# Design review: a nanobody against an anti-sigma factor antagonist

The target is an anti-sigma factor antagonist from Streptomycetaceae; the sequence shown may be one domain of it.

Target sequence: MTTLPPPALRITVTRGARELTVDVAGDLDYDTVDHLVETVSEQLARHPEVRGVRLDFAELSWIDSVGLSALLMIHRRTRAVGGVLYLENRPALLERLLRQTGTLGHLTARPGRDEGATGANVT

Starting nanobody, the first reference: QVQLQESGGGLVQAGGSLRLSCAASAALFTNSLLGWYRQAPGKERAAAAAAYGNTAVFAADSVKGRFTISRDNAKNTVYLQMNSLKPEDTAVYYCAALPASRNLPIYWGQGTQVTVSS

In silico complex, binder last:
Amino acid sequence: MTTLPPPALRITVTRGARELTVDVAGDLDYDTVDHLVETVSEQLARHPEVRGVRLDFAELSWIDSVGLSALLMIHRRTRAVGGVLYLENRPALLERLLRQTGTLGHLTARPGRDEGATGANVT
Amino acid sequence: QVQLQESGGGLVQAGGSLRLSCAASAALFTNSLLGWYRQAPGKERAAAAAAYGNTAVFAADSVKGRFTISRDNAKNTVYLQMNSLKPEDTAVYYCAALPASRNLPIYWGQGTQVTVSS
Repeated sequence: MTTLPPPALRITVTRGARELTVDVAGDLDYDTVDHLVETVSEQLARHPEVRGVRLDFAELSWIDSVGLSALLMIHRRTRAVGGVLYLENRPALLERLLRQTGTLGHLTARPGRDEGATGANVT
Repeated sequence: QVQLQESGGGLVQAGGSLRLSCAASAALFTNSLLGWYRQAPGKERAAAAAAYGNTAVFAADSVKGRFTISRDNAKNTVYLQMNSLKPEDTAVYYCAALPASRNLPIYWGQGTQVTVSS
């Protein structure tokens, strides 16, 4: 144990005025998912002005079903505070997992398409 | 070898309730995203509800508030409690397990028929 490998998951958070961008690099699995879920949840709690959460997967190396569970949880928590989740730069392995499990539509739904303010009758 | 076995399906009147059970092998139960899918006649199989560990992580909008996923760790069994059933809930219900492995297989049960009469 004289040399430490680089972290299996690397998270970079960037905040805009109403948007949270989270770069997700490396492996999203059993050993790493809690770090991502906790990071996003803390940012949402500390910054109630956030209206969008962008997860950027350009450097995602691997994801399994536990990683999918984390994305589902992040989606729930983002929607619970009125925010919208965006899954950006999805590599092929993530695209296939979301399609194979039938979760793509759920995780990429927008308020006007699924339910939300723009779907309400205003008369 | 059977790794997932559903039970509890049947015929029920609209407004009624059923509880589906899925007995899983210990290996699949411990480290999998566990869920229920359903396939209505003429439709594609669609996710209804899912849990990881003791936490429900997903419920489809069409079943939210009516279906509850839970588990019994001592029996390696996951449940789907279905309340306020509607005729459109008629489908074959499949237990599914997605193990936390890099192989990413989906294991399916054989399915159990749920029929909701009006």

Every structure and every verdict on binding below comes from computation, not from an experiment. Residues are numbered sequentially along each chain, so nanobody positions may differ from standard antibody schemes.

## 1. p.Ala56Pro/p.Leu104Asn

Where p.Ala56Pro/p.Leu104Asn is made, this binder's predicted affinity climbs, and the mutant becomes the reference. Position 56, in CDR2, bonds through its backbone to the target's Arg76, and proline keeps that bond. In CDR3, Leu104 rests on the target's Trp62 and Asp64. Asn104 stays on Trp62, reaches Leu97, and its side chain hydrogen-bonds to the backbone of Ile63. A polar side chain probably suits this spot better than a greasy one, though the two mutations are not separated.

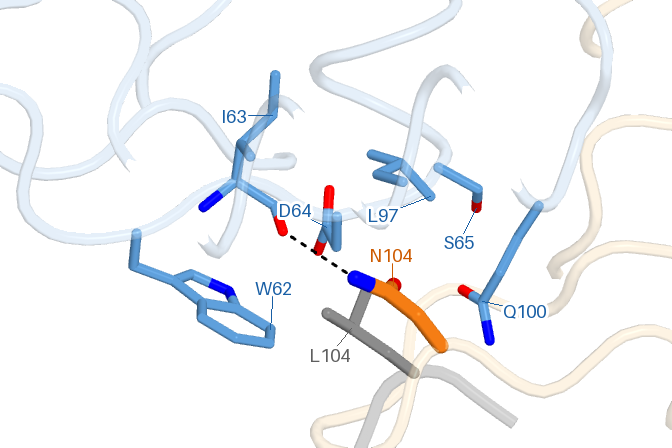
Close-up of p.Leu104Asn, old side chain gray and new one orange, with the target's Trp62, Ile63, Asp64, Ser65, Leu97 and Gln100 in blue. Dashes in these pictures mark polar contacts in a single prediction; the text follows the consensus of the predictions, so the two can differ.

## 2. p.Thr30Ser/p.Leu34His

Carrying p.Thr30Ser/p.Leu34His, the modelled complex appears more stable than the running best, so both mutations are kept in the new reference. Both positions lie in CDR1. Serine is slightly smaller than threonine, and histidine replaces a greasy side chain with a polar one. None of the four side chains, old or new, holds a steady contact with the target, so the contacts do not explain the gain.

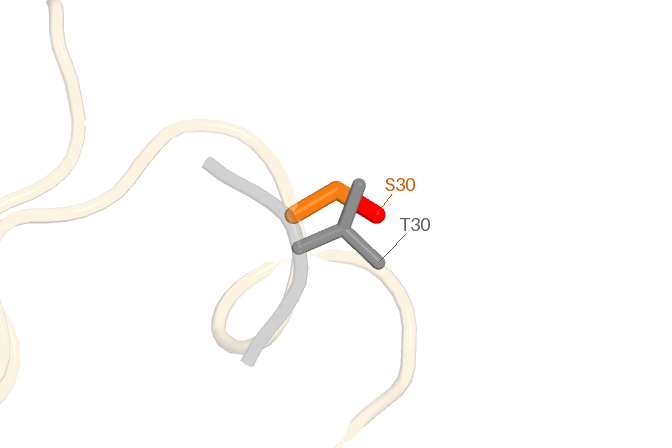
Close-up of p.Thr30Ser, with no target residue near enough to be drawn.

## 3. p.Val57Glu/p.Arg102Tyr

In silico, p.Val57Glu/p.Arg102Tyr should lower affinity for the target by a wide margin; the reference stands. In CDR2, Val57 sits against the target's Leu72. Glu57 keeps that contact and adds a hydrogen bond to Ser69. In CDR3, Tyr102 grazes Trp62 as lightly as Arg102 does. The whole pose shifts, and the binder's Leu98 now also leans on Ser65. A likely reason is that a charge sits poorly against greasy Leu72, and the new bond does not make up for it.

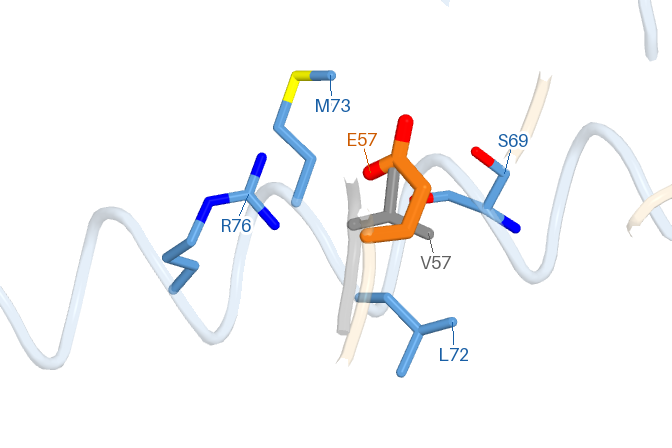
Close-up of p.Val57Glu with the target's Ser69, Leu72, Met73 and Arg76.

## 4. p.Tyr52Phe/p.Asn104Gly

The p.Tyr52Phe/p.Asn104Gly variant binds the target much worse, probably, and is not carried forward. In CDR2, Phe52 lacks tyrosine's hydroxyl but keeps the same neighbors, the target's Val66 and Ser69. Gly104 has no side chain to offer, so the contacts with Trp62 and Leu97 and the bond to Ile63's backbone all vanish. The binder's Leu98 also moves from Thr101 to Ser65. The emptied position 104 is the more visible loss, but the pair was made together.

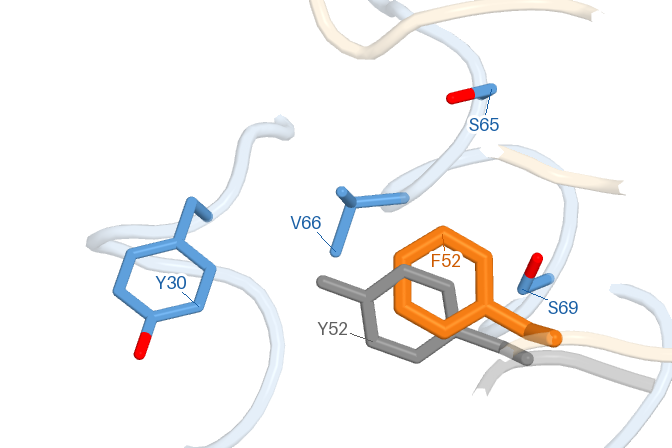
Close-up of p.Tyr52Phe with the target's Tyr30, Ser65, Val66 and Ser69.

## 5. p.Asn104Leu/p.Ile106Phe

In this model, p.Asn104Leu/p.Ile106Phe renders the binder far less sticky toward the target, and the reference is unchanged. Both positions are in CDR3. Leu104, the starting residue restored, touches only the target's Asp64, giving up Trp62, Leu97 and the hydrogen bond to Ile63. Phe106 keeps isoleucine's contacts with Gln100 and Thr101. The binder's Leu98 again trades Thr101 for Ser65. Leucine cannot replace asparagine's side-chain bond, which may be part of the cost; the larger ring at 106 could also contribute.

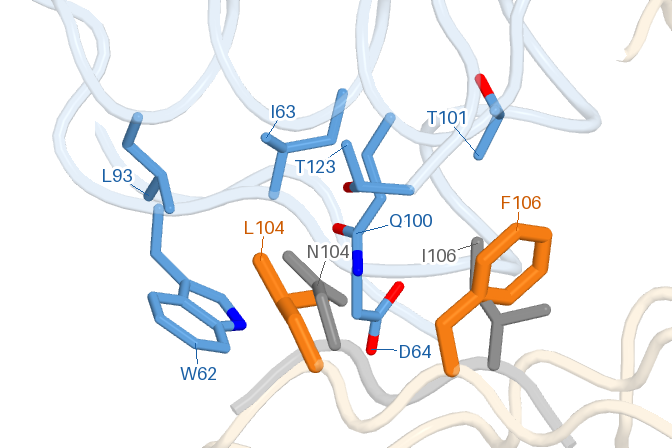
Close-up of p.Asn104Leu/p.Ile106Phe with the target's Trp62, Ile63, Asp64, Leu93, Gln100, Thr101 and Thr123.

## 6. p.Leu33Phe/p.Phe58Tyr

Binding with p.Leu33Phe/p.Phe58Tyr is predicted to worsen greatly, so neither mutation is kept. Phe33, in CDR1, still rests on the target's Leu68, and Tyr58, in CDR2, still covers Leu72 and His106. The damage appears elsewhere: the pose shifts, the binder's Leu98 leaves Thr101, and its Ile106 leaves Gln100. Both new side chains are larger than the old ones, and the interface may have no room for the extra bulk.

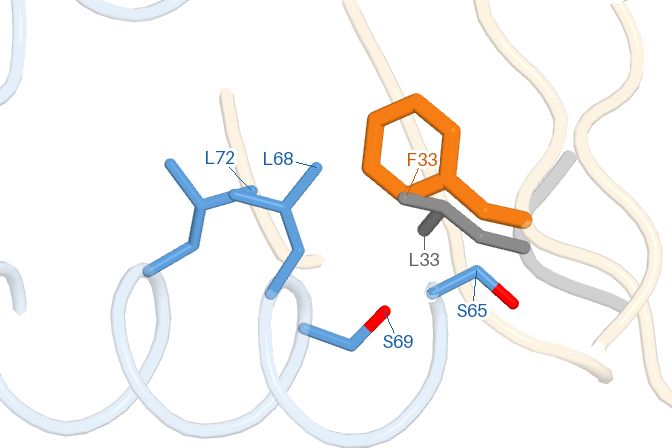
Close-up of p.Leu33Phe with the target's Ser65, Leu68, Ser69 and Leu72.

## 7. p.Asn31Thr/p.Tyr52Leu

Where p.Asn31Thr/p.Tyr52Leu is made, this binder's predicted affinity is preserved, and the reference stays as it was. Asn31, in CDR1, only brushes the target's Tyr30 and Val66; Thr31 has no steady contact. Leu52, in CDR2, keeps Ser69 but drops Val66. Nearby, the binder's Leu33 shifts from Leu68 to Ser65. Leucine is still greasy, which may be why position 52 tolerates the loss of its ring here.

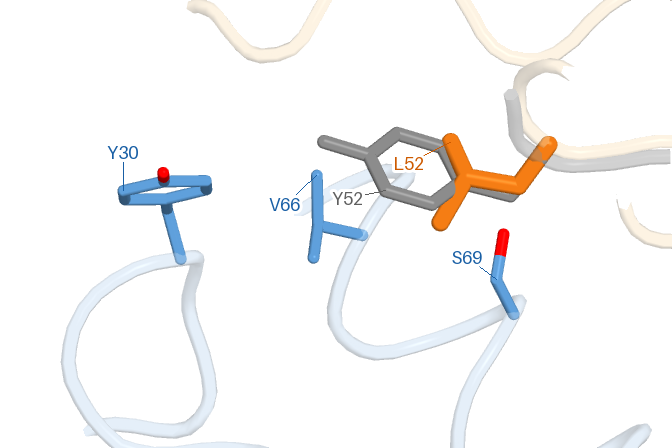
Close-up of p.Tyr52Leu with the target's Tyr30, Val66 and Ser69.

## 8. p.Phe58Glu/p.Asn104Trp

Carrying p.Phe58Glu/p.Asn104Trp, the modelled complex appears far less stable than the running best, which remains in place. In the reference, Phe58 covers the target's Leu72 and His106, while Asn104 lies on Trp62 and Leu97 and bonds to Ile63's backbone. The mutant settles into no reliable placement, so its new contacts cannot be read. A charge facing Leu72 and a much bulkier side chain at 104 are both plausible causes.

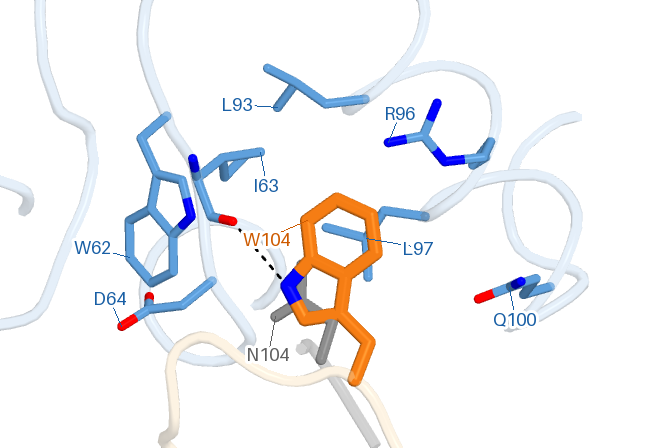
Close-up of p.Asn104Trp with the target's Trp62, Ile63, Asp64, Leu93, Arg96, Leu97 and Gln100.

## 9. p.Tyr52Lys/p.Ala100Glu

In silico, p.Tyr52Lys/p.Ala100Glu should sharply lower affinity for the target, and the reference is kept. Tyr52 rests on the target's Val66 and Ser69. Ala100, in CDR3, lightly touches Asp64, Ser65 and Val66. With the mutations, the model gives no dependable pose to compare. Glu100 would bring a negative charge near Asp64, also negative, and the two would be expected to repel; Lys52 may add its own cost beside Val66.

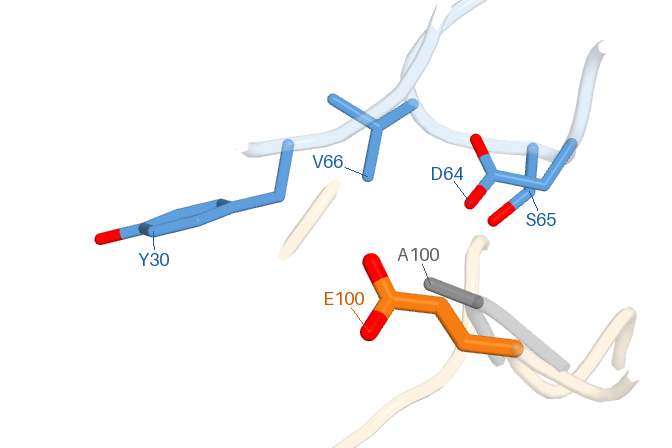
Close-up of p.Ala100Glu with the target's Tyr30, Asp64, Ser65 and Val66.

## 10. p.Leu33Ser/p.Tyr52Pro

The p.Leu33Ser/p.Tyr52Pro variant binds the target much worse, probably; neither mutation is carried forward. Leu33 normally rests on the target's Leu68, and Tyr52 on Val66 and Ser69. The mutant's placement is too uncertain to show what replaces them. Serine is small and polar, and proline lacks tyrosine's ring, so both positions likely lose greasy surface.

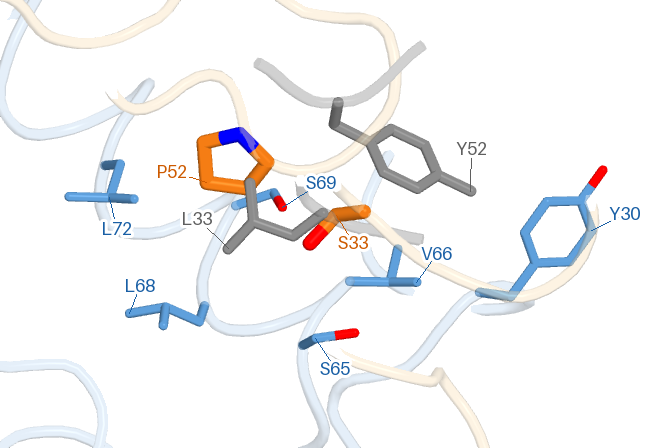
Close-up of p.Leu33Ser/p.Tyr52Pro, the mutant laid onto the earlier design's pose, with the target's Tyr30, Ser65, Val66, Leu68, Ser69 and Leu72.

## 11. p.Val57Asp/p.Phe58Asn

In this model, p.Val57Asp/p.Phe58Asn renders the binder far less sticky toward the target, and the reference holds its place. Asp57 stays against the target's Leu72 and gains a salt bridge with Arg76. Asn58 loses both Leu72 and His106. The pose shifts, the binder's Pro56 gives up its backbone bond to Arg76, and Leu98 adds Ser65. The salt bridge evidently does not compensate, perhaps because small, polar Asn58 cannot cover the greasy patch that Phe58 did.

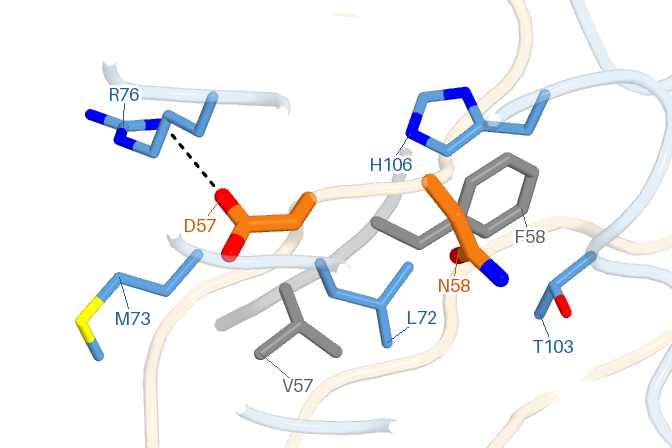
Close-up of p.Val57Asp/p.Phe58Asn, the old binder laid onto the new pose, with the target's Leu72, Met73, Arg76, Thr103 and His106.

## 12. p.Leu33Phe/p.Arg102Lys

Binding with p.Leu33Phe/p.Arg102Lys is predicted to worsen, and the reference does not change. Phe33 touches more of the target than leucine does, adding Leu72 and Thr101 to Leu68. Lys102 keeps arginine's charge and its faint touch on Trp62. Meanwhile the binder's Leu98 swaps Thr101 for Ser65. The larger ring may crowd its surroundings, so that extra contact at 33 brings no net benefit.

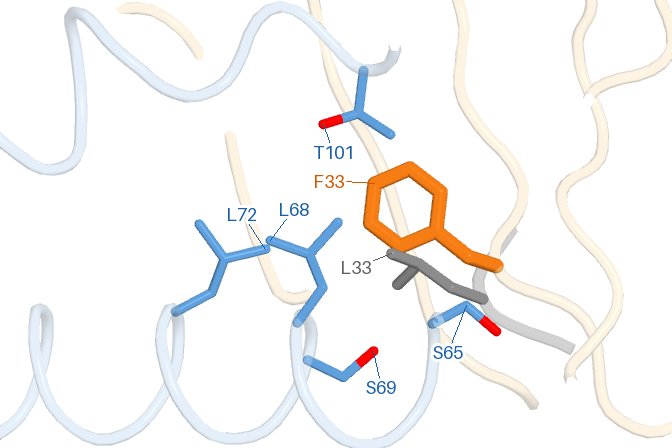
Close-up of p.Leu33Phe with the target's Ser65, Leu68, Ser69, Leu72 and Thr101.

## 13. p.Phe58Asn/p.Leu98Met

Where p.Phe58Asn/p.Leu98Met is made, this binder's predicted affinity slips badly, so the reference stays. Asn58 hydrogen-bonds to the target's His75 and keeps His106, but loses Leu72. In CDR3, Met98 retains the backbone bond to Ser65, while its side chain rests on Ser65 and Leu97 instead of Thr101. Polar Asn58 is probably a poor match for Leu72, though methionine's changed contacts may matter too.

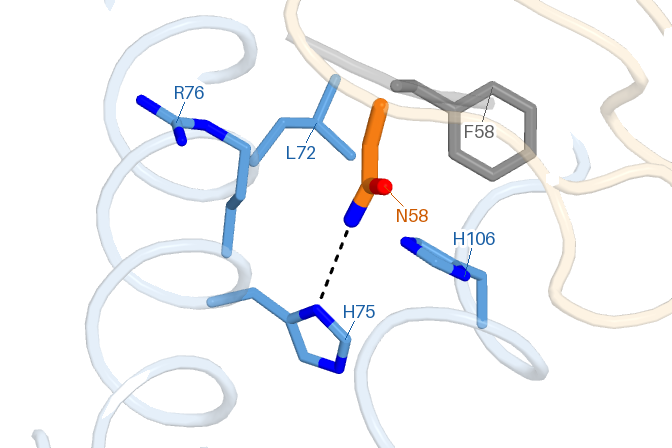
Close-up of p.Phe58Asn with the target's Leu72, His75, Arg76 and His106.

## 14. p.Asn31Gly/p.Phe58Leu

Carrying p.Asn31Gly/p.Phe58Leu, the modelled complex appears more stable than the running best, and the mutant becomes the new reference. Gly31 gives up asparagine's faint touch on the target's Tyr30 and Val66. Leu58 keeps both of phenylalanine's neighbors, Leu72 and His106. A smaller side chain that is still greasy may fit this patch more easily, but the share owed to Gly31 is unknown.

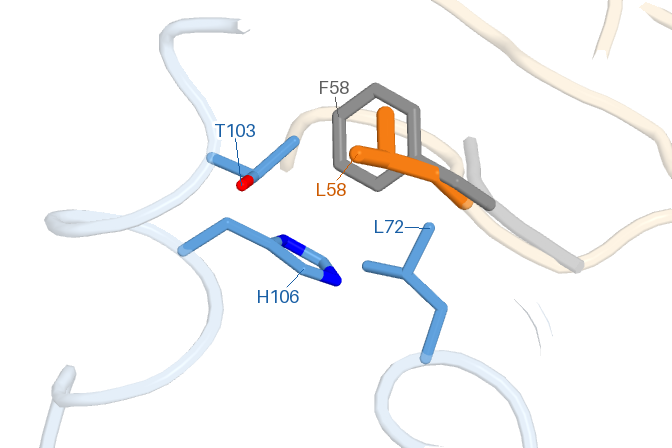
Close-up of p.Phe58Leu with the target's Leu72, Thr103 and His106.

## 15. p.Ala100Ser/p.Arg102Phe

In silico, p.Ala100Ser/p.Arg102Phe should lower affinity for the target substantially; the reference is retained. Ser100 keeps the backbone bond that Ala100 makes to the target's Ser65. Phe102 turns arginine's faint touch on Trp62 into firm contact with Trp62, Asp64 and Leu97. The binder's Leu98 moves from Thr101 to Ser65. On balance, these contacts do not explain so large a drop.

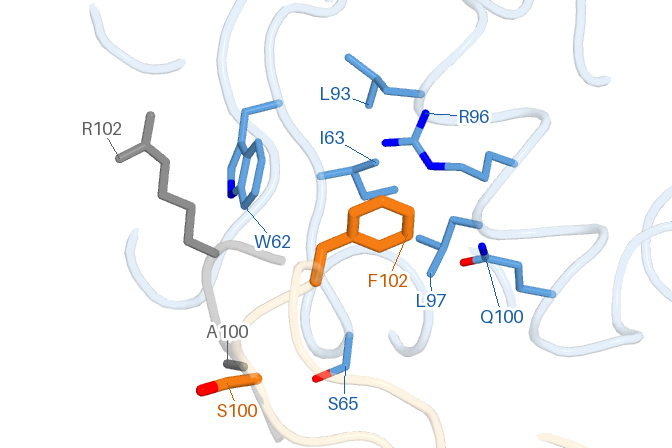
Close-up of p.Ala100Ser/p.Arg102Phe with the target's Trp62, Ile63, Ser65, Leu93, Arg96, Leu97 and Gln100.

## 16. p.Pro99Gly/p.Ser101Leu

The p.Pro99Gly/p.Ser101Leu variant binds the target much worse, probably, and is set aside. Pro99 bonds through its backbone to the target's Ser65; Gly99 merely grazes it, and the neighboring backbone bond from Ala100 is lost as well. Leu101 drops serine's slight touch on Trp62, while Leu98 gains Ser65. Glycine is more flexible than proline, so the loop may no longer hold its bonding shape.

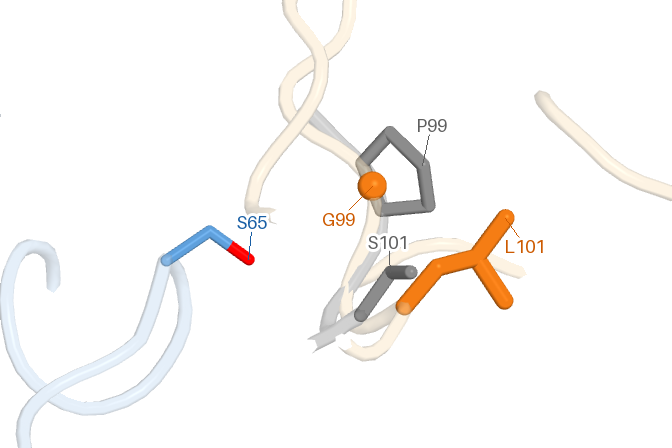
Close-up of p.Pro99Gly/p.Ser101Leu with the target's Ser65.

## 17. p.Ala59Phe/p.Arg102Leu

In this model, p.Ala59Phe/p.Arg102Leu renders the binder no more or less sticky toward the target, and the reference is left unchanged. Phe59, in CDR2, only brushes the target's His106, as alanine does, despite its size. Leu102 touches Trp62 as lightly as arginine. The binder's Ala100 gains contact with Asp64. With so little altered at the mutated positions, an even result is unsurprising.

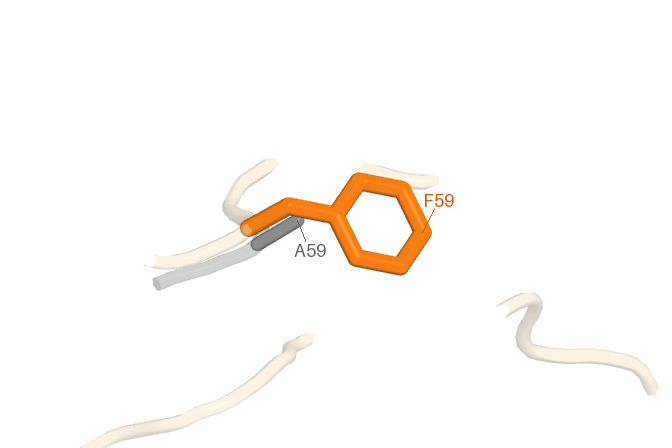
Close-up of p.Ala59Phe, with no target residue near enough to be drawn.

## The best design

The best design is mutant 14, predicted to bind far better than the starting nanobody. It carries p.Thr30Ser/p.Asn31Gly/p.Leu34His/p.Ala56Pro/p.Phe58Leu/p.Leu104Asn.

Final sequence: QVQLQESGGGLVQAGGSLRLSCAASAALFSGSLHGWYRQAPGKERAAAAAAYGNTPVLAADSVKGRFTISRDNAKNTVYLQMNSLKPEDTAVYYCAALPASRNNPIYWGQGTQVTVSS

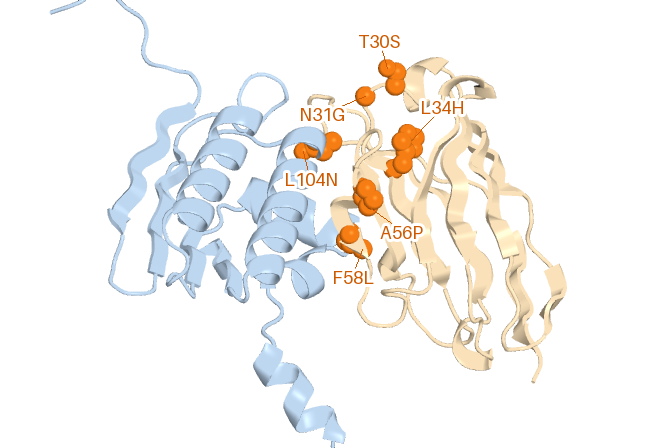
The whole final complex, target pale blue and binder pale orange, with side chains that differ from the start shown as orange spheres.

## What this target wants from a binder

Mutations always came in pairs, so each lesson about a single position is tentative.

The predictions favor greasy side chains of moderate size over the target's Leu68 and Leu72. Leucine serves best at binder position 33, where phenylalanine and serine both sit in losing pairs. At 57, keep valine: aspartate and glutamate gain polar contacts, yet their mutants fall far behind. At 58, leucine is favored over phenylalanine, while tyrosine, asparagine and glutamate appear only in losing pairs.

Position 52, facing Val66 and Ser69, suits tyrosine and seems to accept leucine. Avoid lysine and proline there; phenylalanine remains unresolved, since it was tried only beside the damaging pair partner Gly104.

In CDR3, asparagine at 104 is favored: it lies on Trp62 and Leu97 and bonds to Ile63's backbone. Glycine, leucine and tryptophan there all accompany large losses. Keep Pro99 and Ala100, whose backbones bond to Ser65, and keep Leu98 and Ile106, whose tested replacements bring no gain. Position 102 gives no clear rule.

Pro56 and Tyr37 also bond to the target, at Arg76 and Thr101, but Tyr37 was never varied. The CDR1 changes at 30, 31 and 34 belong to winning pairs without steady contacts of their own, so keep them without assuming a reason. Above all, one added contact is not enough: the predictions favor mutations that leave the rest of the interface in place.